User: What surface does this nanobody cover on its target, a bacterial C_GCAxxG_C_C family protein?

Target: MSNEEKQALAEQAYEKAVKYELDYGCCPQCVLATVQETVGIVDDATIKASHGLSGGGGLVGLGACGALTGGLMALSAKFGRDRDKLDRGRYINNFKKNKELVERFRAEFGGITCEELQKQFTGRTYDMWRTEEYKAFDDARGNKCAHATGTVTKWVIEML

Starting nanobody: QVQLQESGGGLVQPGGSLRLSCAASGFNSKSYQMNWVRQAPEKGLEWVSAINWKDDYKYYKDSVKGRFTVSRDNAKNTLYLQMNSLKPEDAAQYYCAKVMLVNNQFILYRGQGTQVTVSS

Computed backbone of the complex, before any changes:
Amino acid sequence: MSNEEKQALAEQAYEKAVKYELDYGCCPQCVLATVQETVGIVDDATIKASHGLSGGGGLVGLGACGALTGGLMALSAKFGRDRDKLDRGRYINNFKKNKELVERFRAEFGGITCEELQKQFTGRTYDMWRTEEYKAFDDARGNKCAHATGTVTKWVIEML
Amino acid sequence: QVQLQESGGGLVQPGGSLRLSCAASGFNSKSYQMNWVRQAPEKGLEWVSAINWKDDYKYYKDSVKGRFTVSRDNAKNTLYLQMNSLKPEDAAQYYCAKVMLVNNQFILYRGQGTQVTVSS
């Protein structure tokens, strides 16, 4: 498959992941579901397991952005250490791929954690466990989290 | 075993219409993005259209937007491409396809294709 063909898939993945985040929420699942549909390397159990990474982990905001963690999991679906290879080293090539994604994300969005992105997008942080705070965040961020989700998904397809 | 079979190609005049069909078997196509790709002589493979598992995301190459419509009938496991206002540059072998990353390579599962010829 040519680089042009791969780029076409990557652009489609951007659009689809943006739509999924806007329609369904939970950025890590949107990244992973899009990759699964596009190239098939992600299983349903992985998508389900990623749900808790939403909103910086459990919607607490303190962990990495769910778009980024979904992307790291998607890259690891190809480059990661298999369950039966835990005794065969650390698989540094997967960490090189993951490091590249993290560095691109930080450069593009100005932070890594959900709270950092909340500040970048809106000027403050929010307690997503309070209904009025979540609504205020949703109103203030517009499509910016969806754009991050689409962007990571595009980069994942390009890096696979 | 995954099988895809395209049909509905033919010879049309510029401005004409064709409806391509793709019968899928050996997998449940509603769980995957399905793609229409084409190849003209001396050119690489070109992405024309795609549709997701829920039919609520559709992709079209800019040059075919407004002229082509992708759809699917999940009950029949069949994919369609309605092509209107055909131009000579649309002439190609058309394939429906499913993409998988297998053994570090992108694999395009496709059928035999169906030829679209636009005579001018």

Expert: It covers a mostly helical surface near the target's N-terminus, where charged and polar side chains lie beside a hydrophobic patch. All structures and outcomes here are computed, and real binding may differ. Numbering runs sequentially along each chain, without an antibody scheme. Each step mutates the parent, meaning the best design so far.

User: What does L to R at position 101 do?

Expert: Predicted affinity is lower, so the parent stays. The binder's L101, in CDR3, rests against target I41, K78 and L160 and makes a backbone hydrogen bond with V39. The mutant has no reliable pose, but a positive charge probably suits neither the hydrophobic residues nor the lysine.

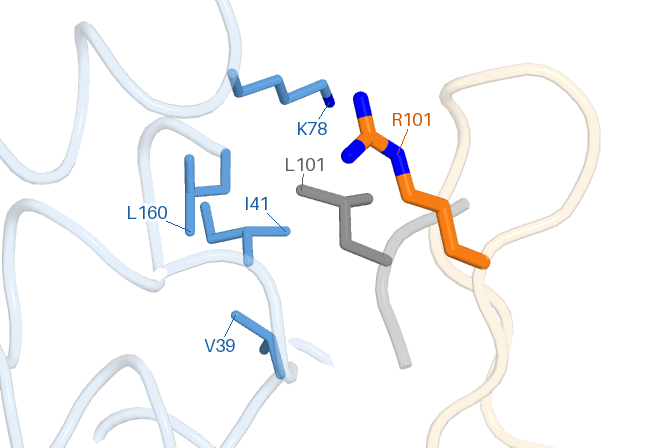
L to R at position 101, with the old side chain gray, the new one orange, and target V39, I41, K78 and L160 blue. The close-ups each come from a single predicted structure, whose polar contacts are dashed; a bond that most other predictions lack is treated as absent in the text.

User: And Q to Y at 33 with D to E at 56?

Expert: The pair has much lower predicted affinity and is dropped. In CDR1, Q33 hydrogen-bonds to target Q12 and K16 and pairs backbones with E37, while D56 in CDR2 only grazes the target. The mutant cannot be placed confidently. Tyrosine may disrupt that polar network, though neither mutation is tested alone.

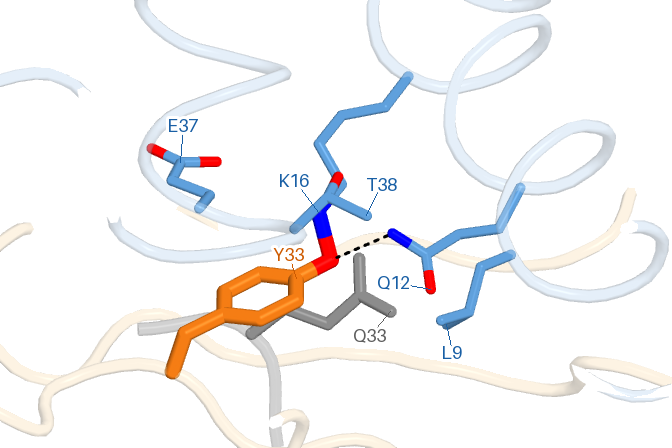
Q to Y at position 33, among target L9, Q12, K16, E37 and T38.

User: What about Y to W at 57?

Expert: Predicted affinity is higher, and this becomes the parent. The CDR2 tyrosine lies against target Q12, E15 and K16, hydrogen-bonding to E15 and the Q12 backbone. Tryptophan gives up those bonds and covers Q12, K16 and K19, while binder V99 and L108 gain contact with target M1. The broader ring plausibly fits the hydrocarbon stems of the lysines better.

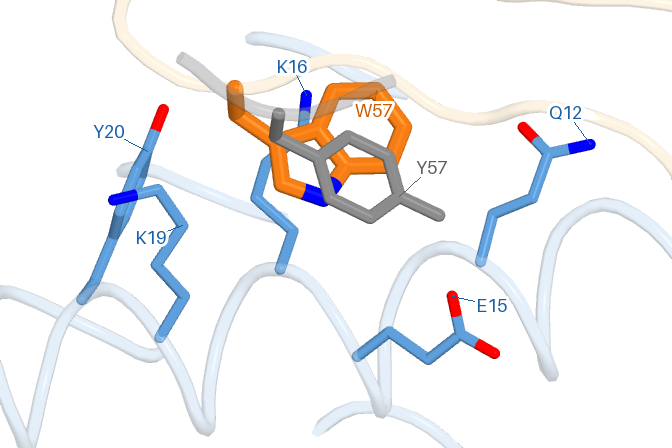
Y to W at position 57, beside target Q12, E15, K16 and K19.

User: How does Q to Y at 33 fare with N to R at 52?

Expert: Predicted affinity is far lower, and both are discarded. In the parent, CDR2's N52 hydrogen-bonds to target Y20 and E37, and binder Q33 also engages E37. Two bulkier residues may crowd this site, although there is no trustworthy pose to confirm it.

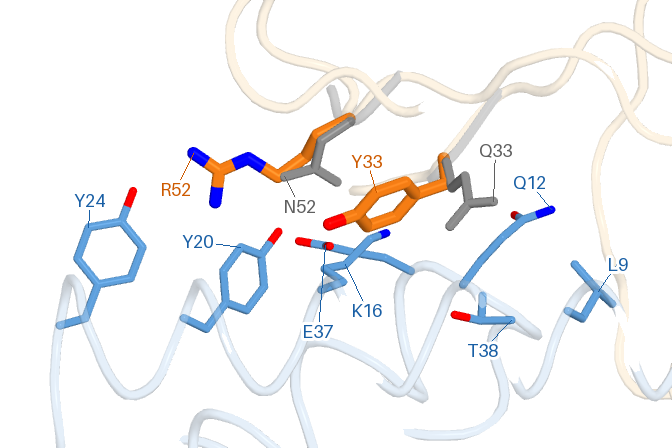
Q to Y at 33 and N to R at 52, overlaid on the parent's pose near target Q12, K16, Y20 and E37.

User: What follows from N to T at 28, M to Q at 100, N to D at 104 and F to L at 106?

Expert: Together they give higher predicted affinity, and all four carry forward. In CDR3, L106 keeps the phenylalanine's contacts with target V39 and L160, loses K6 and L9, and bonds to the M1 backbone. Binder D104 replaces packing against target K78 with a backbone hydrogen bond, and its opposite charge may help. Binder position 100 stops touching target G40, position 28 has no stable contact either way, and L101 loses its bond to target V39. No single mutation can take the credit.

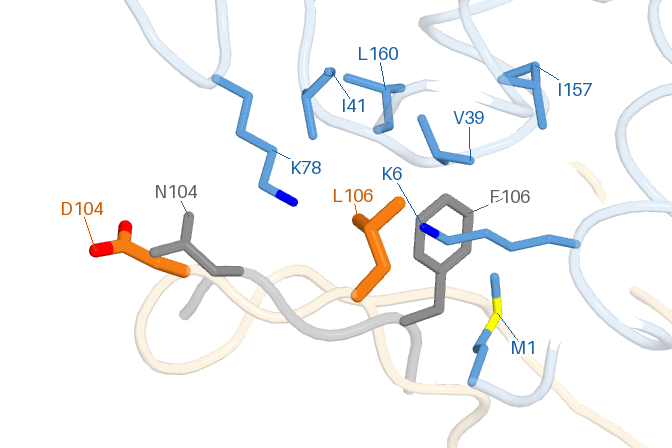
F to L at 106 and N to D at 104, with target M1, K6, V39, K78 and L160.

User: Suppose the step is S to H at 31, N to Y at 35, N to K at 52 and D to E at 104?

Expert: Predicted affinity ends up much lower, leaving the parent in place. Binder S31 and N35 only brush the target, but N52 hydrogen-bonds to target K16, Y20 and E37, and binder D104 to target K78. A lysine at 52 could break those bonds and repel K16, a tentative explanation without a dependable pose.

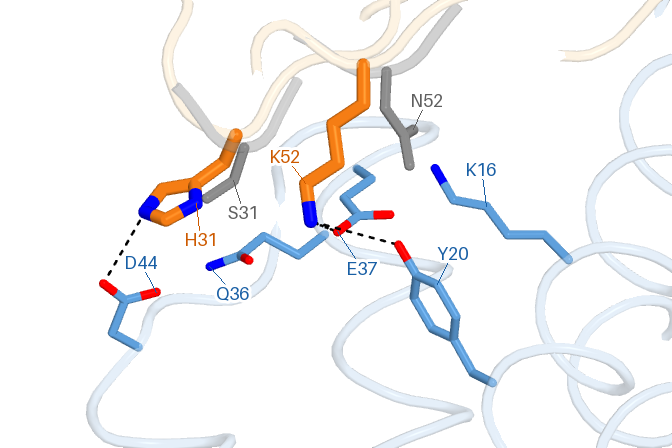
N to K at 52 and S to H at 31, near target K16, Y20, Q36 and E37.

User: And K to F at 54, D to S at 56, W to P at 57 and Y to E at 59?

Expert: This CDR2 set is rejected, with far lower predicted affinity. Proline loses the tryptophan's packing against target Q12 and K16. Binder F54 newly touches target E37, and binder E59 trades target Q12 for a salt bridge with K16, but sits near the like-charged E37. Binder Q33 also loses its bonds to Q12 and E37. The losses apparently outweigh the new contacts.

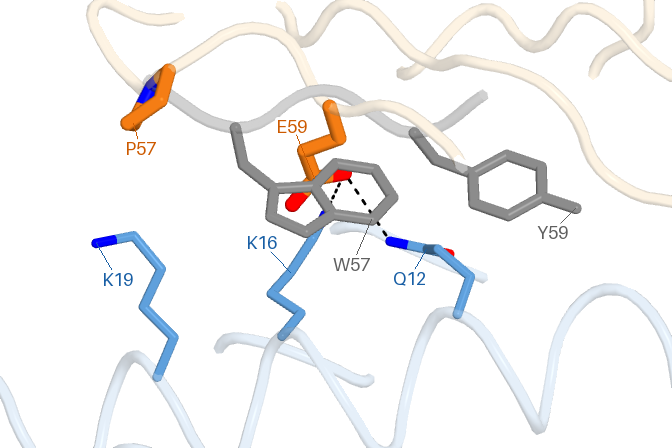
Y to E at 59 and W to P at 57, facing target Q12, K16 and K19.

User: What happens with Y to R at 32?

Expert: Predicted affinity is lower, so tyrosine stays. It rests on target G40, whereas arginine lies against E37 and forms a salt bridge with D44. Meanwhile binder W57 loses target Q12. The salt bridge may not repay the lost packing and the cost of stripping water from the charges.

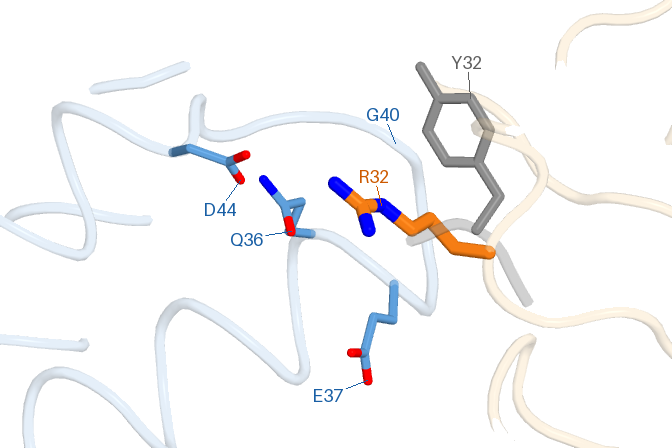
Y to R at position 32, with target Q36, E37, G40 and D44.

User: How about Y to K at 32, D to I at 56, W to Q at 57 and L to V at 106?

Expert: Much lower predicted affinity rules these out. The pose shifts, with binder K32 meeting target E37 and binder V106 touching target K78 instead of L160. CDR2 loosens: I56 and Q57 make no lasting contact, N52 loses target Y20, and Y59 loses target Q12. Removing the tryptophan is a plausible contributor.

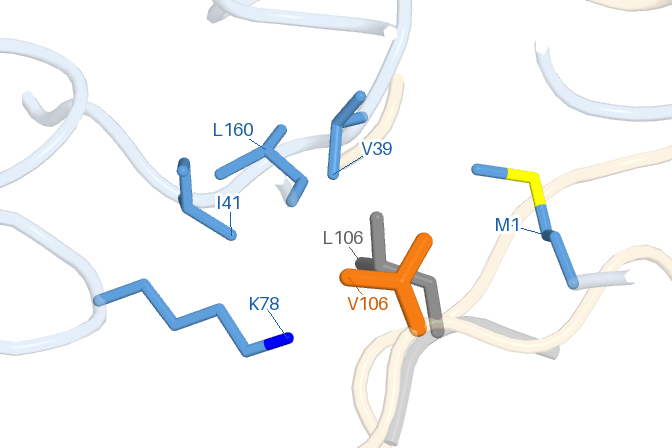
L to V at position 106, near target M1, V39, K78 and L160.

User: What of Q to Y at 33, K to E at 54, L to T at 106 and L to K at 108?

Expert: Predicted affinity is far lower, and the parent is kept. No convincing pose emerges. Besides replacing Q33, this step puts polar residues where the binder's leucines meet target M1, V39 and L160, so both the polar and hydrophobic patches may suffer.

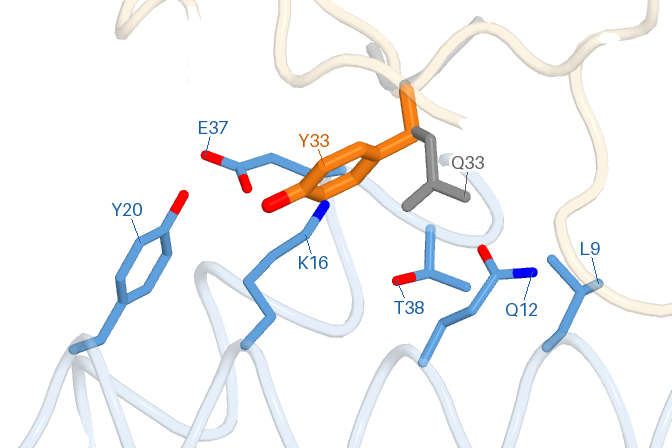
Q to Y at position 33, superimposed on the parent's pose beside target Q12, K16 and E37.

User: And S to D at 31 with N to S at 35?

Expert: Predicted affinity comes out lower, so neither is kept. Binder S31 lightly touches target Q36 and E37, and binder N35 skims target L9 and Q12; neither replacement holds a contact. Aspartate might be repelled by E37, but the contacts explain little here.

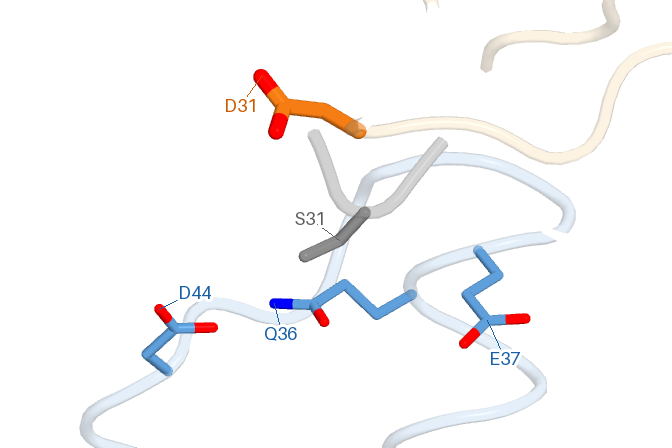
S to D at position 31, near target Q36, E37 and D44.

User: What comes of Q to R at 33, N to W at 35, Y to H at 59 and D to E at 104?

Expert: The parent stands, since predicted affinity is much lower. Binder Q33, N35 and Y59 all sit by target Q12. Arginine and tryptophan may overfill that space and bring positive charge near target K16, but the mutant's placement is too uncertain to tell.

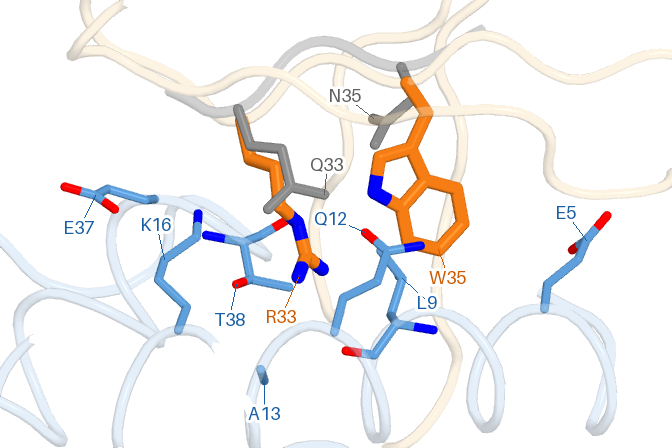
Q to R at 33 and N to W at 35, overlaid on the parent's pose among target L9, Q12, K16 and E37.

User: What about Q to H at 33, N to W at 52, K to Q at 54 and L to F at 106?

Expert: Predicted affinity is far lower, and none carries forward. Binder H33 keeps the bonds to target Q12 and E37 but loses K16. Binder W52 swaps hydrogen bonds for packing against target Q12, A13 and K16, and binder F106 regains target K6. The nanobody shifts, taking its W47 and W57 off Q12, which suggests that the added bulk displaces useful contacts.

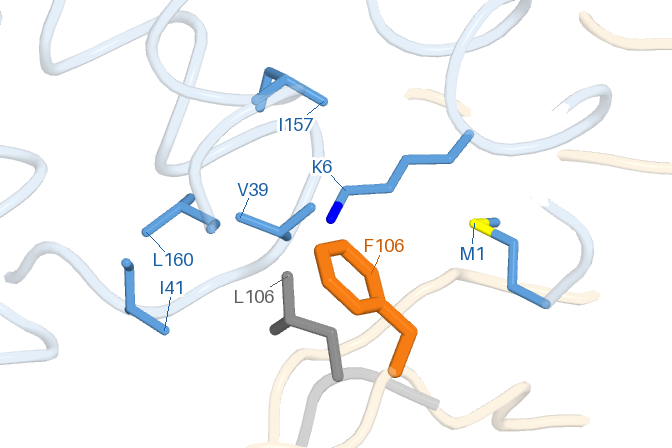
L to F at position 106, with target M1, K6, V39 and L160.

User: And S to D at 31, W to Q at 57, L to N at 101 and D to G at 104?

Expert: This step has lower predicted affinity and is set aside. Binder Q57 loses the packing against target Q12 and K16, while binder N101 and G104 merely graze target I41 and K78, respectively. The pose moves, and binder Q33 loses its backbone bond to target E37. The polar amides probably substitute poorly for tryptophan and leucine.

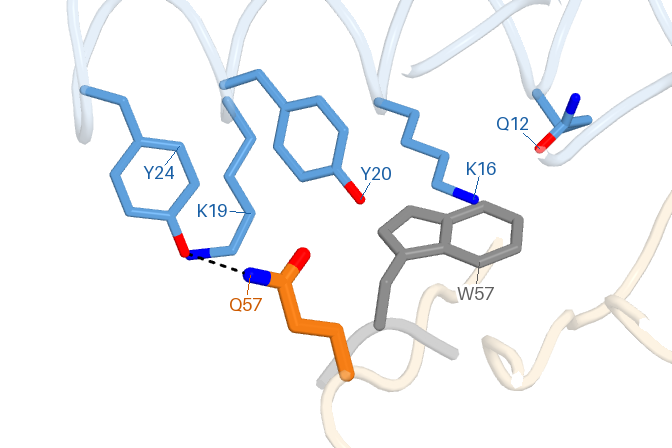
W to Q at position 57, near target Q12, K16, Y20 and Y24.

User: How does D to S at 55 do with D to G at 104?

Expert: Predicted affinity is higher, making this the new parent. Binder position 55 has no stable contact before or after, and glycine at 104 gives up the hydrogen bond to target K78. Elsewhere, binder D56 gains a backbone hydrogen bond with target K19, and binder L106 settles against target M1. The benefit may come indirectly from loop adjustments, and cannot be assigned to either mutation.

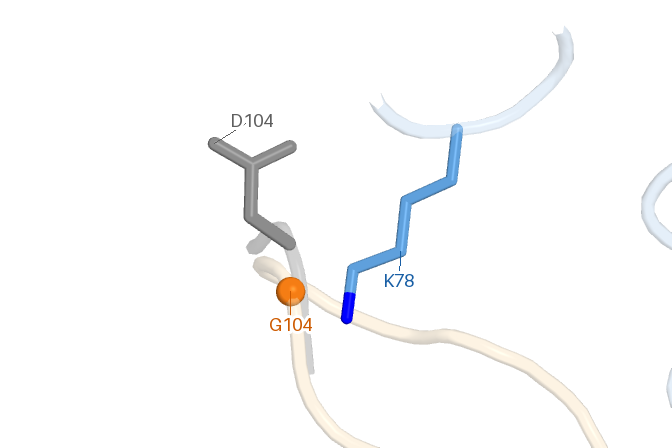
D to G at position 104, beside target K78.

User: Which design is best overall?

Expert: It is this parent: QVQLQESGGGLVQPGGSLRLSCAASGFTSKSYQMNWVRQAPEKGLEWVSAINWKSDWKYYKDSVKGRFTVSRDNAKNTLYLQMNSLKPEDAAQYYCAKVQLVNGQLILYRGQGTQVTVSS

It carries T28, S55, W57, Q100, G104 and L106. Its predicted affinity is far higher than the starting design's, and its interface is modelled with confidence.

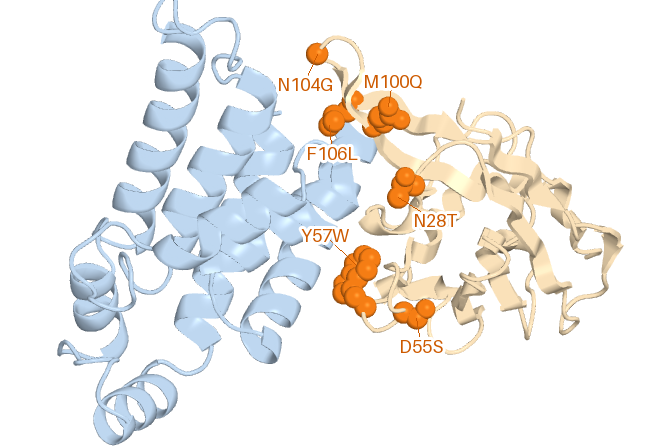
The final complex, with the target pale blue, the binder pale orange, and side chains that differ from the start as orange spheres.

User: What does this target want from a binder?

Expert: The predictions favor compact polar residues surrounded by aromatic and aliphatic packing. Binder Q33 and N52 supply hydrogen bonds to target Q12, K16, Y20 and E37. Binder W57 covers target Q12, K16 and K19, and is the only individually demonstrated gain in predicted affinity. Binder Y59 also meets Q12, while framework W47 spans target E5, A8, L9 and Q12. In CDR3, hydrophobic V99, L101 and L106 cover the patch around target M1, V39 and I41. Position 104 does not appear to need an acid.

The predictions disfavor arginine at 32 or 101. They also disfavor every combination that puts a larger residue at 33 or 52 or removes the aromatic ring at 57, though those mutations never come alone. New salt bridges do not rescue the designs that lose this packing.